The target is the 3'(2'),5'-bisphosphate nucleotidase CysQ from Sulfobacillus.

Target sequence: MTEWKVLAQGALDAVKAARAEILTIMKRVYEVQYKNDRSPVTEADMASQAVLIEKLHQVDPSIPVVSEELKTIDYDTRLTWPRLWMVDPLDGTKEFVRGNGEFTINVALIENHQAVIGVIDWPVGDITYMAIKNEGAYRLEKTGSIRLHSHSFSNPANVVISRSHRQSEIDWVRRSQIAIRSIDYVGSALKFCRIAEGRDDVYPRLTPNMEWDSAAGHILVAEAGGQVVDFLGHPLQYNKPDLHNEGFVAVGDWAAWREYFVRQGTFSK

Starting nanobody, numbered sequentially like the target: DVQLQESGGGLVQAGGSLRLSCAASGSVDRISAMGWWRQAPGKEREFVARIFSGGLTFLADSVKGRFTISIDSAENTLALQMNRLKPEDTAVYYCFAYADDEYWGQGTQVTVSS

Modelled complex:
């Protein structure tokens, strides 16, 4: 417990430093005529990664880092690690290019195929989300810290999906007999934050993504009272051979949503 | 769905000031960013100012020190205070908001005479 708190503080310090690098690059890019150019997003991503790796190494040099922008270490080697950092230095690159501010920095500590620490920094919102296994989920703001609780089960439900959404997510909600109160489109790991805050109830994703896109959000949702499961109904696992998710659904009130999914046969084959 | 209603454009002499307003209504709790773009005759639309829901602001180099962007969250009203106006600031000014989609106002004319 105390060790995880020290590591979580280190991750928090790392994302704050990475935020500063990203905001510096944004000042240059957004204050000149904005063009649909991916070069600045690559610069921001690489600057964020460089700072994250440096800071996480200073916290504990024995903990390896797996990151979107690093060469993948083979699974036989990764299995020997008692723990690893899983990092997405700039989640929501399309949103960075569009200039809507819906991009994040994601850092998670993985032990025994589970996320045990999650930190999601939202630079333009000036908010950091943090969770430690068994310690709860928190939103950290300039004015203080707020303990997060997911919204109680609701059908009709508030649904959040990616801005790069596909009709398949909407279709899945309908096939799952979930009545829709609202649908919001949000970029990056902010969708997990919306579930953990109790603003939205259900976040489905039917297309593959990488484990670093979900690991921090997963522990945040879980510590707020929710869960993130694959389409067999099993909580996502991390440090898998190919480091990716086939798809998932995140829900706020796991006890109630689990019962609902069983009643509806949502994950039955 | 967000609706944007603009006001405050007009004719002003160089060195003068104007305040543009943009009232947002509808699903305003979904707004993550608001701002202003402008388009002068014969030129491409250009960025002027942006404010994010967390209060972070960005201004184009050409207007830094002269323009201030702000939002009244109680009224969901975006403002652009434009001081020390120059003839080069003559343009149609468009309010925008980013929420579930991109929303744009119809534009308001600002004319700065020398």
């Amino acid at each position: 417990m105390t060790e995880w708190k020290v590591l979580a503080q280190g991750a928090l310090d790392a994302v704050k430093a990475a935020r500063a690098e990203i905001l510096t690059i944004m000042k240059r890019v957004y204050e000149v005529q904005y063009k649909n150019d991916r070069s600045p997003v690559t610069e921001a991503d690489m600057a964020s990664q460089a700072v994250l790796i440096e800071k996480l190494h200073q916290v504990d040099p024995s903990i390896p880092v797996v990151s979107e922008e690093l060469k993948t270490i083979d699974y036989d080697t990764r299995l020997t690690w008692p723990r690893l950092w899983m990092v997405d230095p700039l989640d929501g690159t399309k949103e960075f290019v569009r200039g809507n501010g819906e991009f994040t920095i994601n850092v998670a500590l993985i032990e025994n195929h589970q996320a045990v620490i999650g930190v999601i920094d939202w630079p333009v919102g000036d908010i950091t989300y943090m969770a430690i296994k068994n310690e709860g989920a928190y939103r950290l703001e300039k004015t203080g810290s707020i303990r997060l609780h997911s919204h109680s089960f609701s059908n009709p439900a508030n649904v959040v999906i990616s801005r790069s959404h596909r009709q398949s997510e909407i279709d899945w909600v309908r096939r799952s007999q979930i009545a829709i109160r609202s649908i919001d489109y949000v970029g990056s790991a902010l969708k997990f934050c919306r579930i953990a805050e109790g603003r939205d109830d259900v976040y489905p994703r039917l297309t593959p993504n990488m484990e670093w896109d979900s690991a921090a959000g997963h522990i945040l949702v879980a510590e707020a009272g929710g869960q993130v499961v694959d389409f067999l109904g099993h909580p996502l696992q991390y440090n898998k051979p190919d480091l990716h998710n086939e798809g998932f659904v995140a829900v706020g009130d796991w006890a109630a949503w689990r019962e609902y999914f069983v009643r509806q046969g949502t994950f039955s084959k | 769905d967000v609706q944007l209603q603009e006001s405050g454009g007009g004719l002003v002499q160089a060195g003068g000031s104007l305040r543009l307003s943009c009232a947002a209504s509808g699903s305003v709790d979904r707004i993550s960013a608001m701002g202003w773009w402008r388009q002068a005759p014969g030129k491409e639309r250009e960025f002027v100012a942006r404010i994010f829901s967390g209060g972070l602001t960005f201004l184009a180099d050409s207007v830094k020190g002269r323009f201030t962007i702000s939002i009244d969250s109680a009224e969901n009203t975006l403002a652009l205070q434009m001081n020390r106006l120059k003839p080069e600031d003559t343009a149609v000014y468009y309010c925008f908001a980013y929420a579930d989609d991109e929303y744009w106002g119809q534009g308001t004319q600002v004319t700065v005479s020398s």

All structures and effects described here come from computation, and none has been measured by experiment.

## Mutant 1: A99→D + D100→F + E102→Y

Compared with the starting design, our first incumbent, A99→D + D100→F + E102→Y is predicted to reduce affinity for the target. These replacements move one of CDR3's negative charges, remove another and add two aromatic rings. Neither design has a reliable binding pose, so contacts cannot explain the loss.

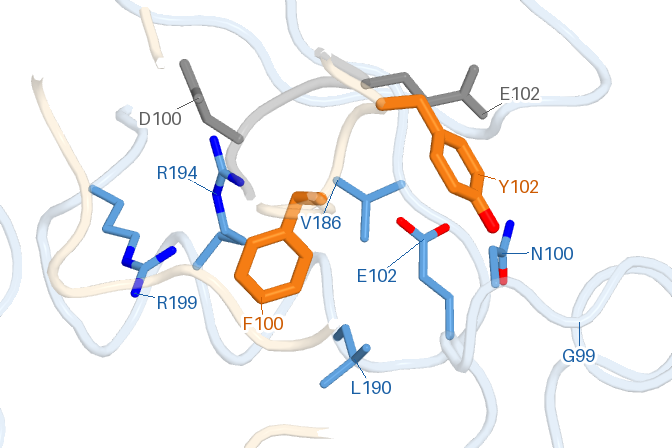
D100→F + E102→Y near target G99, N100, E102 and R194, with the old binder laid onto the new pose; old side chains are gray, new ones orange and target residues blue. Only one of the repeated predictions is pictured each time, with dashes for its possible hydrogen bonds; a bond that most other predictions lack is treated as absent in the text.

## Mutant 2: R30→A

The thing to know about R30→A is that it weakens the predicted interaction. CDR1 gives up a long, positively charged side chain for a methyl group, but with placement uncertain before and after, we cannot name a lost partner.

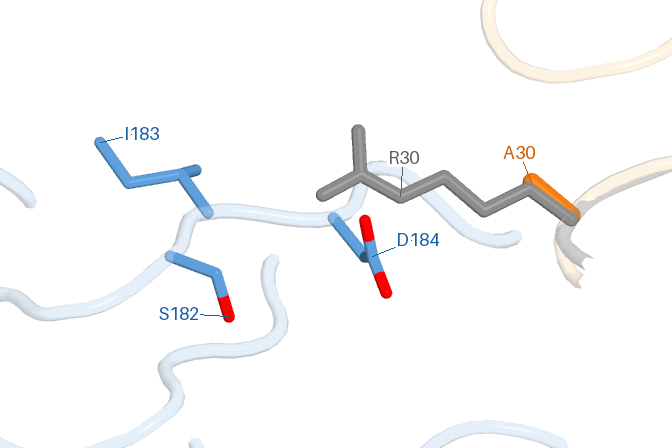
R30→A with target S182, I183 and D184.

## Mutant 3: G54→S

With G54→S present, the binder's grip is expected to stay about the same. The mutant does settle into a pose, in which this CDR2 serine hydrogen-bonds to the backbone of target V124 and rests against G125. There is apparently room for a small side chain here, but without a gain the incumbent stays.

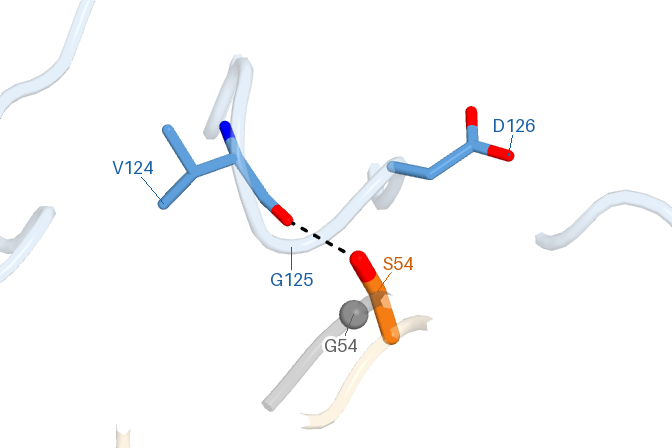
G54→S with target V124, G125 and D126.

## Mutant 4: S32→N + R50→N + A99→D

S32→N + R50→N + A99→D is predicted to lower affinity relative to the incumbent. Each CDR changes, and together they lose a positive charge and gain a negative one. No dependable pose emerges, and we cannot tell which replacement costs most.

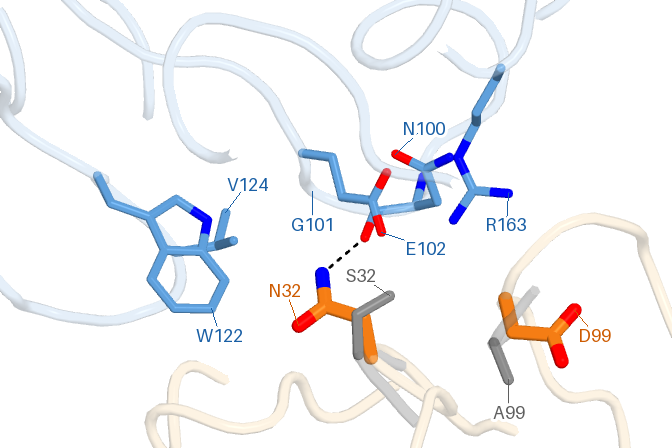
S32→N + A99→D with target N100, E102, W122 and R163.

## Mutant 5: S32→Q + L56→D + A99→I

What matters about S32→Q + L56→D + A99→I is that it weakens the computed interaction. The side chains in CDR1 and CDR3 grow, while a hydrophobic one in CDR2 becomes charged. The binder again finds no settled position, leaving the cause open.

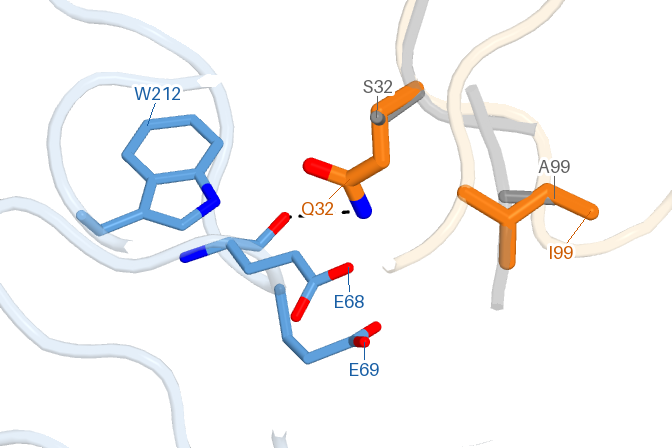
S32→Q + A99→I with target E68, E69 and W212, the old binder laid onto the new pose.

## Mutant 6: R50→G

Provided R50→G is present, the binder's hold is expected to loosen. Glycine removes the side chain at the base of CDR2 and makes the backbone more flexible. Either could matter, but there are no trustworthy contacts to consult.

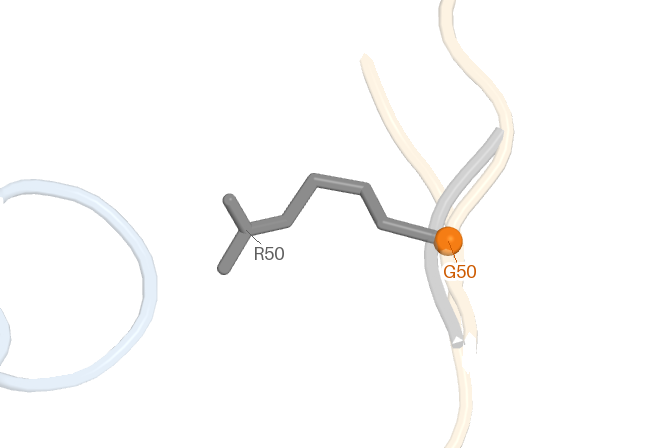
R50→G, with the old binder laid onto the new pose and no target residue close enough to draw.

## Mutant 7: S32→N

S32→N, compared with the incumbent, is predicted to enhance affinity. The binder now takes a defined pose, with N32 in CDR1 hydrogen-bonding to target E102 and lying against W122. An amide reaches farther than serine's hydroxyl, which plausibly allows these contacts.

Mutant 4 also contains this replacement, so its loss points to the accompanying changes. S32→N is carried forward.

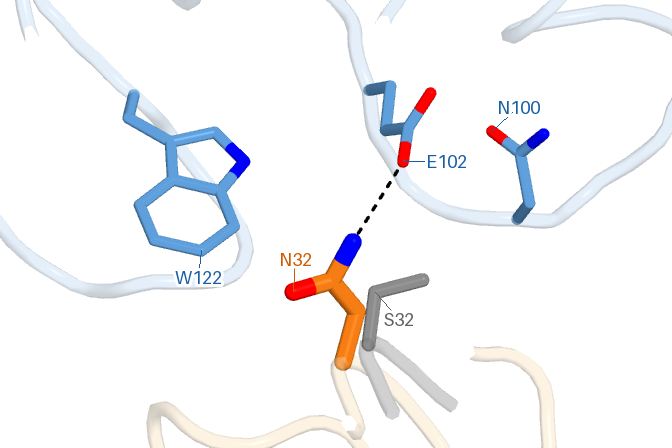
S32→N with target N100, E102 and W122.

## Mutant 8: A99→N

The point about A99→N is that it greatly weakens the predicted interaction. In the incumbent, the backbone of A99 in CDR3 hydrogen-bonds to target R163; the mutant has no reliable pose at all.

Asparagine has the same backbone groups, so a larger side chain may disturb the loop's shape or fit. The losses with aspartate and isoleucine agree, although those come with other replacements.

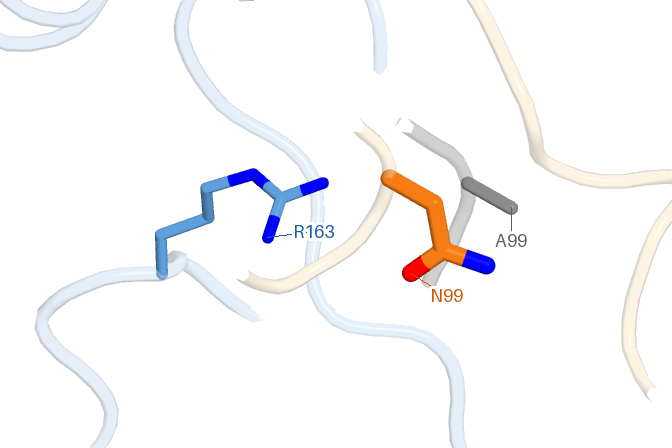
A99→N with target R163.

## Mutant 9: F52→L + G54→I + L59→H

With F52→L + G54→I + L59→H in place, the modelled hold loosens sharply. All three lie in CDR2. In the incumbent, F52 nestles among target Y30, G99, G101 and V124, G54 makes a main-chain hydrogen bond with V124, and L59 only grazes E31.

The mutant loses its defined pose. Removing a well-surrounded ring and adding a branched hydrocarbon beside the target's backbone are both plausible causes, and we cannot separate them.

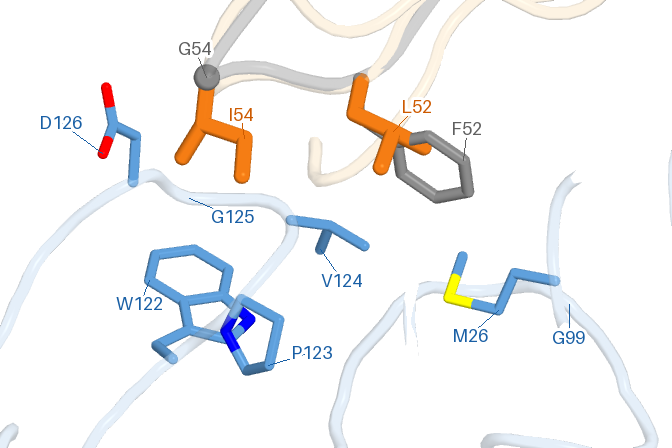
F52→L + G54→I with target M26, G99, W122 and V124, the mutant laid onto the earlier pose.

## Mutant 10: A33→N + S53→T + G54→T

Against the incumbent, A33→N + S53→T + G54→T is predicted to enhance affinity. In CDR1, A33 has no lasting contact, whereas N33 hydrogen-bonds to the backbone of target G99. In CDR2, T54 retains a hydrogen bond to the V124 backbone and adds packing against target W122, V124 and G125. Position 53 loses its faint contact with those three residues.

The pose also shifts. Binder N32 now packs against target N100 and bonds to its backbone, and framework F47 meets target Y30. Binder R30 gives up its packing and salt bridge with target D184, but also escapes the like charge of R194. No single replacement can take the credit, and all three enter the new incumbent.

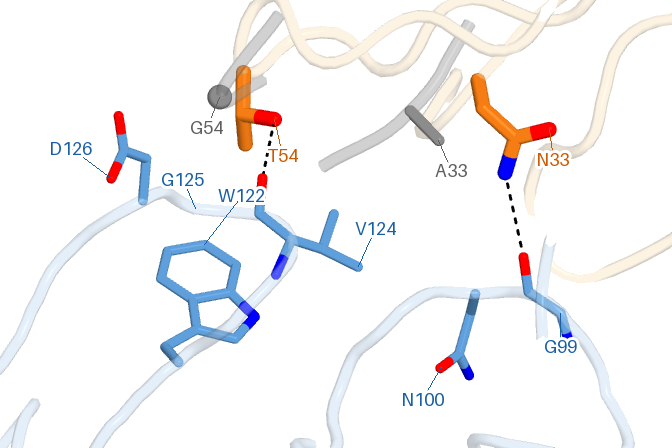
G54→T + A33→N with target G99, N100, W122, V124 and G125.

## Mutant 11: R50→I

The thing to know about R50→I is that it strengthens the computed interaction. Both side chains pack against target Y30, but with isoleucine, the binder's framework W37 reaches that ring too.

A compact hydrophobic side chain probably lets the tyrosine sit closer. Simply removing arginine seems insufficient, since glycine, and asparagine in combination, fare worse in the starting background. R50→I is kept.

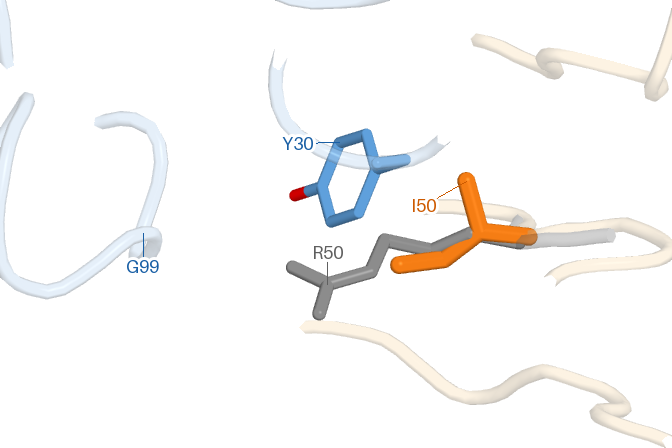
R50→I with target Y30 and G99.

## Mutant 12: T54→F

Provided T54→F is present, the binder's hold is expected to loosen considerably. Phenylalanine still touches target W122 and G125, but loses both the packing and the hydrogen bond with V124.

Glycine, serine and threonine all make a bond to that backbone, and neither mutant with a bulky hydrophobic residue here does well. We infer that position 54 must be small enough to approach V124 closely. The threonine stays.

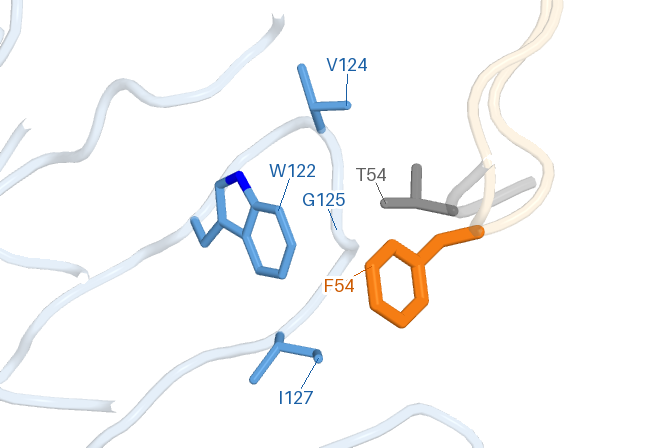
T54→F with target W122, V124, G125 and I127.

## Mutant 13: F58→Q

F58→Q, compared with the incumbent, is predicted to reduce affinity greatly. F58 in CDR2 lies against M26, K27 and Y30 on a target helix, and with glutamine the pose becomes unreliable.

Methionine, tyrosine and the hydrocarbon stem of lysine offer a largely nonpolar surface, which a flat ring probably covers much better than a flexible amide. Because this replacement comes alone, it gives clear evidence that F58 matters.

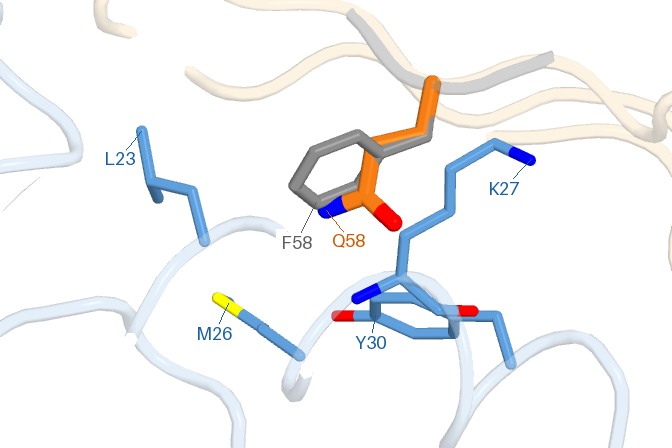
F58→Q with target L23, M26, K27 and Y30, the mutant laid onto the earlier pose.

## Mutant 14: N32→Y + L56→I + Y98→F

What matters about N32→Y + L56→I + Y98→F is that it greatly weakens the predicted interaction. Locally, little looks amiss. Binder Y32 keeps the contact with target N100 and adds packing and a hydrogen bond with R163. I56 touches target V124 as leucine does, and F98 adds target G99 to its neighbours R98 and N100.

Elsewhere, binder F58 gains target L23, but T54 loses its packing on V124, the backbone of D61 loses its bond to target E31, and binder D100 loses its salt bridge with R163. Y32 may compete for that arginine, though no mutant isolates it. New contacts can come at the expense of existing ones, and the incumbent stands.

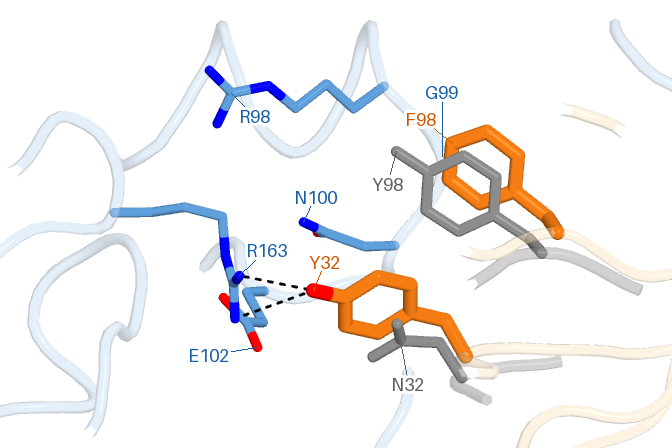
N32→Y + Y98→F with target R98, G99, N100, E102 and R163.

## What the target asks of a binder

The best design is mutant 11, carrying S32→N + A33→N + R50→I + S53→T + G54→T. Its predicted binding is far better than the start's, with moderate confidence in the interface.

Final sequence: DVQLQESGGGLVQAGGSLRLSCAASGSVDRINNMGWWRQAPGKEREFVAIIFTTGLTFLADSVKGRFTISIDSAENTLALQMNRLKPEDTAVYYCFAYADDEYWGQGTQVTVSS

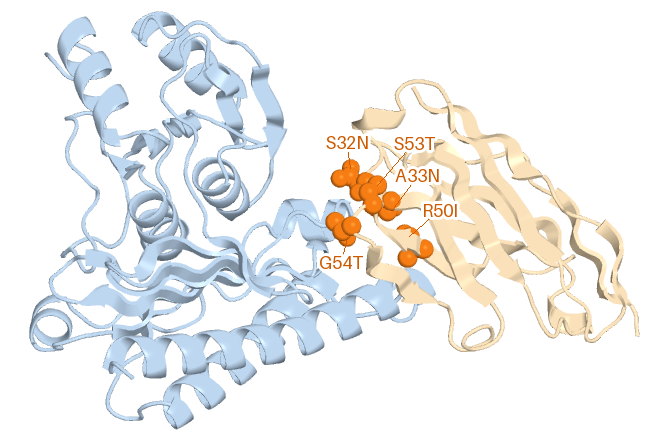
The final complex, with the target pale blue, the binder pale orange and side chains that differ from the start as orange spheres.

The predictions favor hydrophobic cover for the target's helical patch at M26, K27 and Y30. Binder F58 spans it, while I50, W37 and F47 gather around Y30, and F52 bridges M26 and V124. At its edge, binder D61 forms a salt bridge with K27 and the L59 backbone bonds to the same lysine, although D61 also sits near the like charge of target E31.

Beside target W122, V124 and G125, they favor a small residue at binder position 54 that can bond to the V124 backbone, as threonine does, with L56 packing alongside. At the target's G99 and N100 loop, they favor asparagines at binder positions 32 and 33, with binder Y98 against target R98 and N100. Binder D100 supplies a negative partner for target R163.

The predictions disfavor bulk at binder position 54, a polar substitute for F58, stripping position 50 of its side chain, enlarging A99, and combinations that gain contacts while breaking established ones.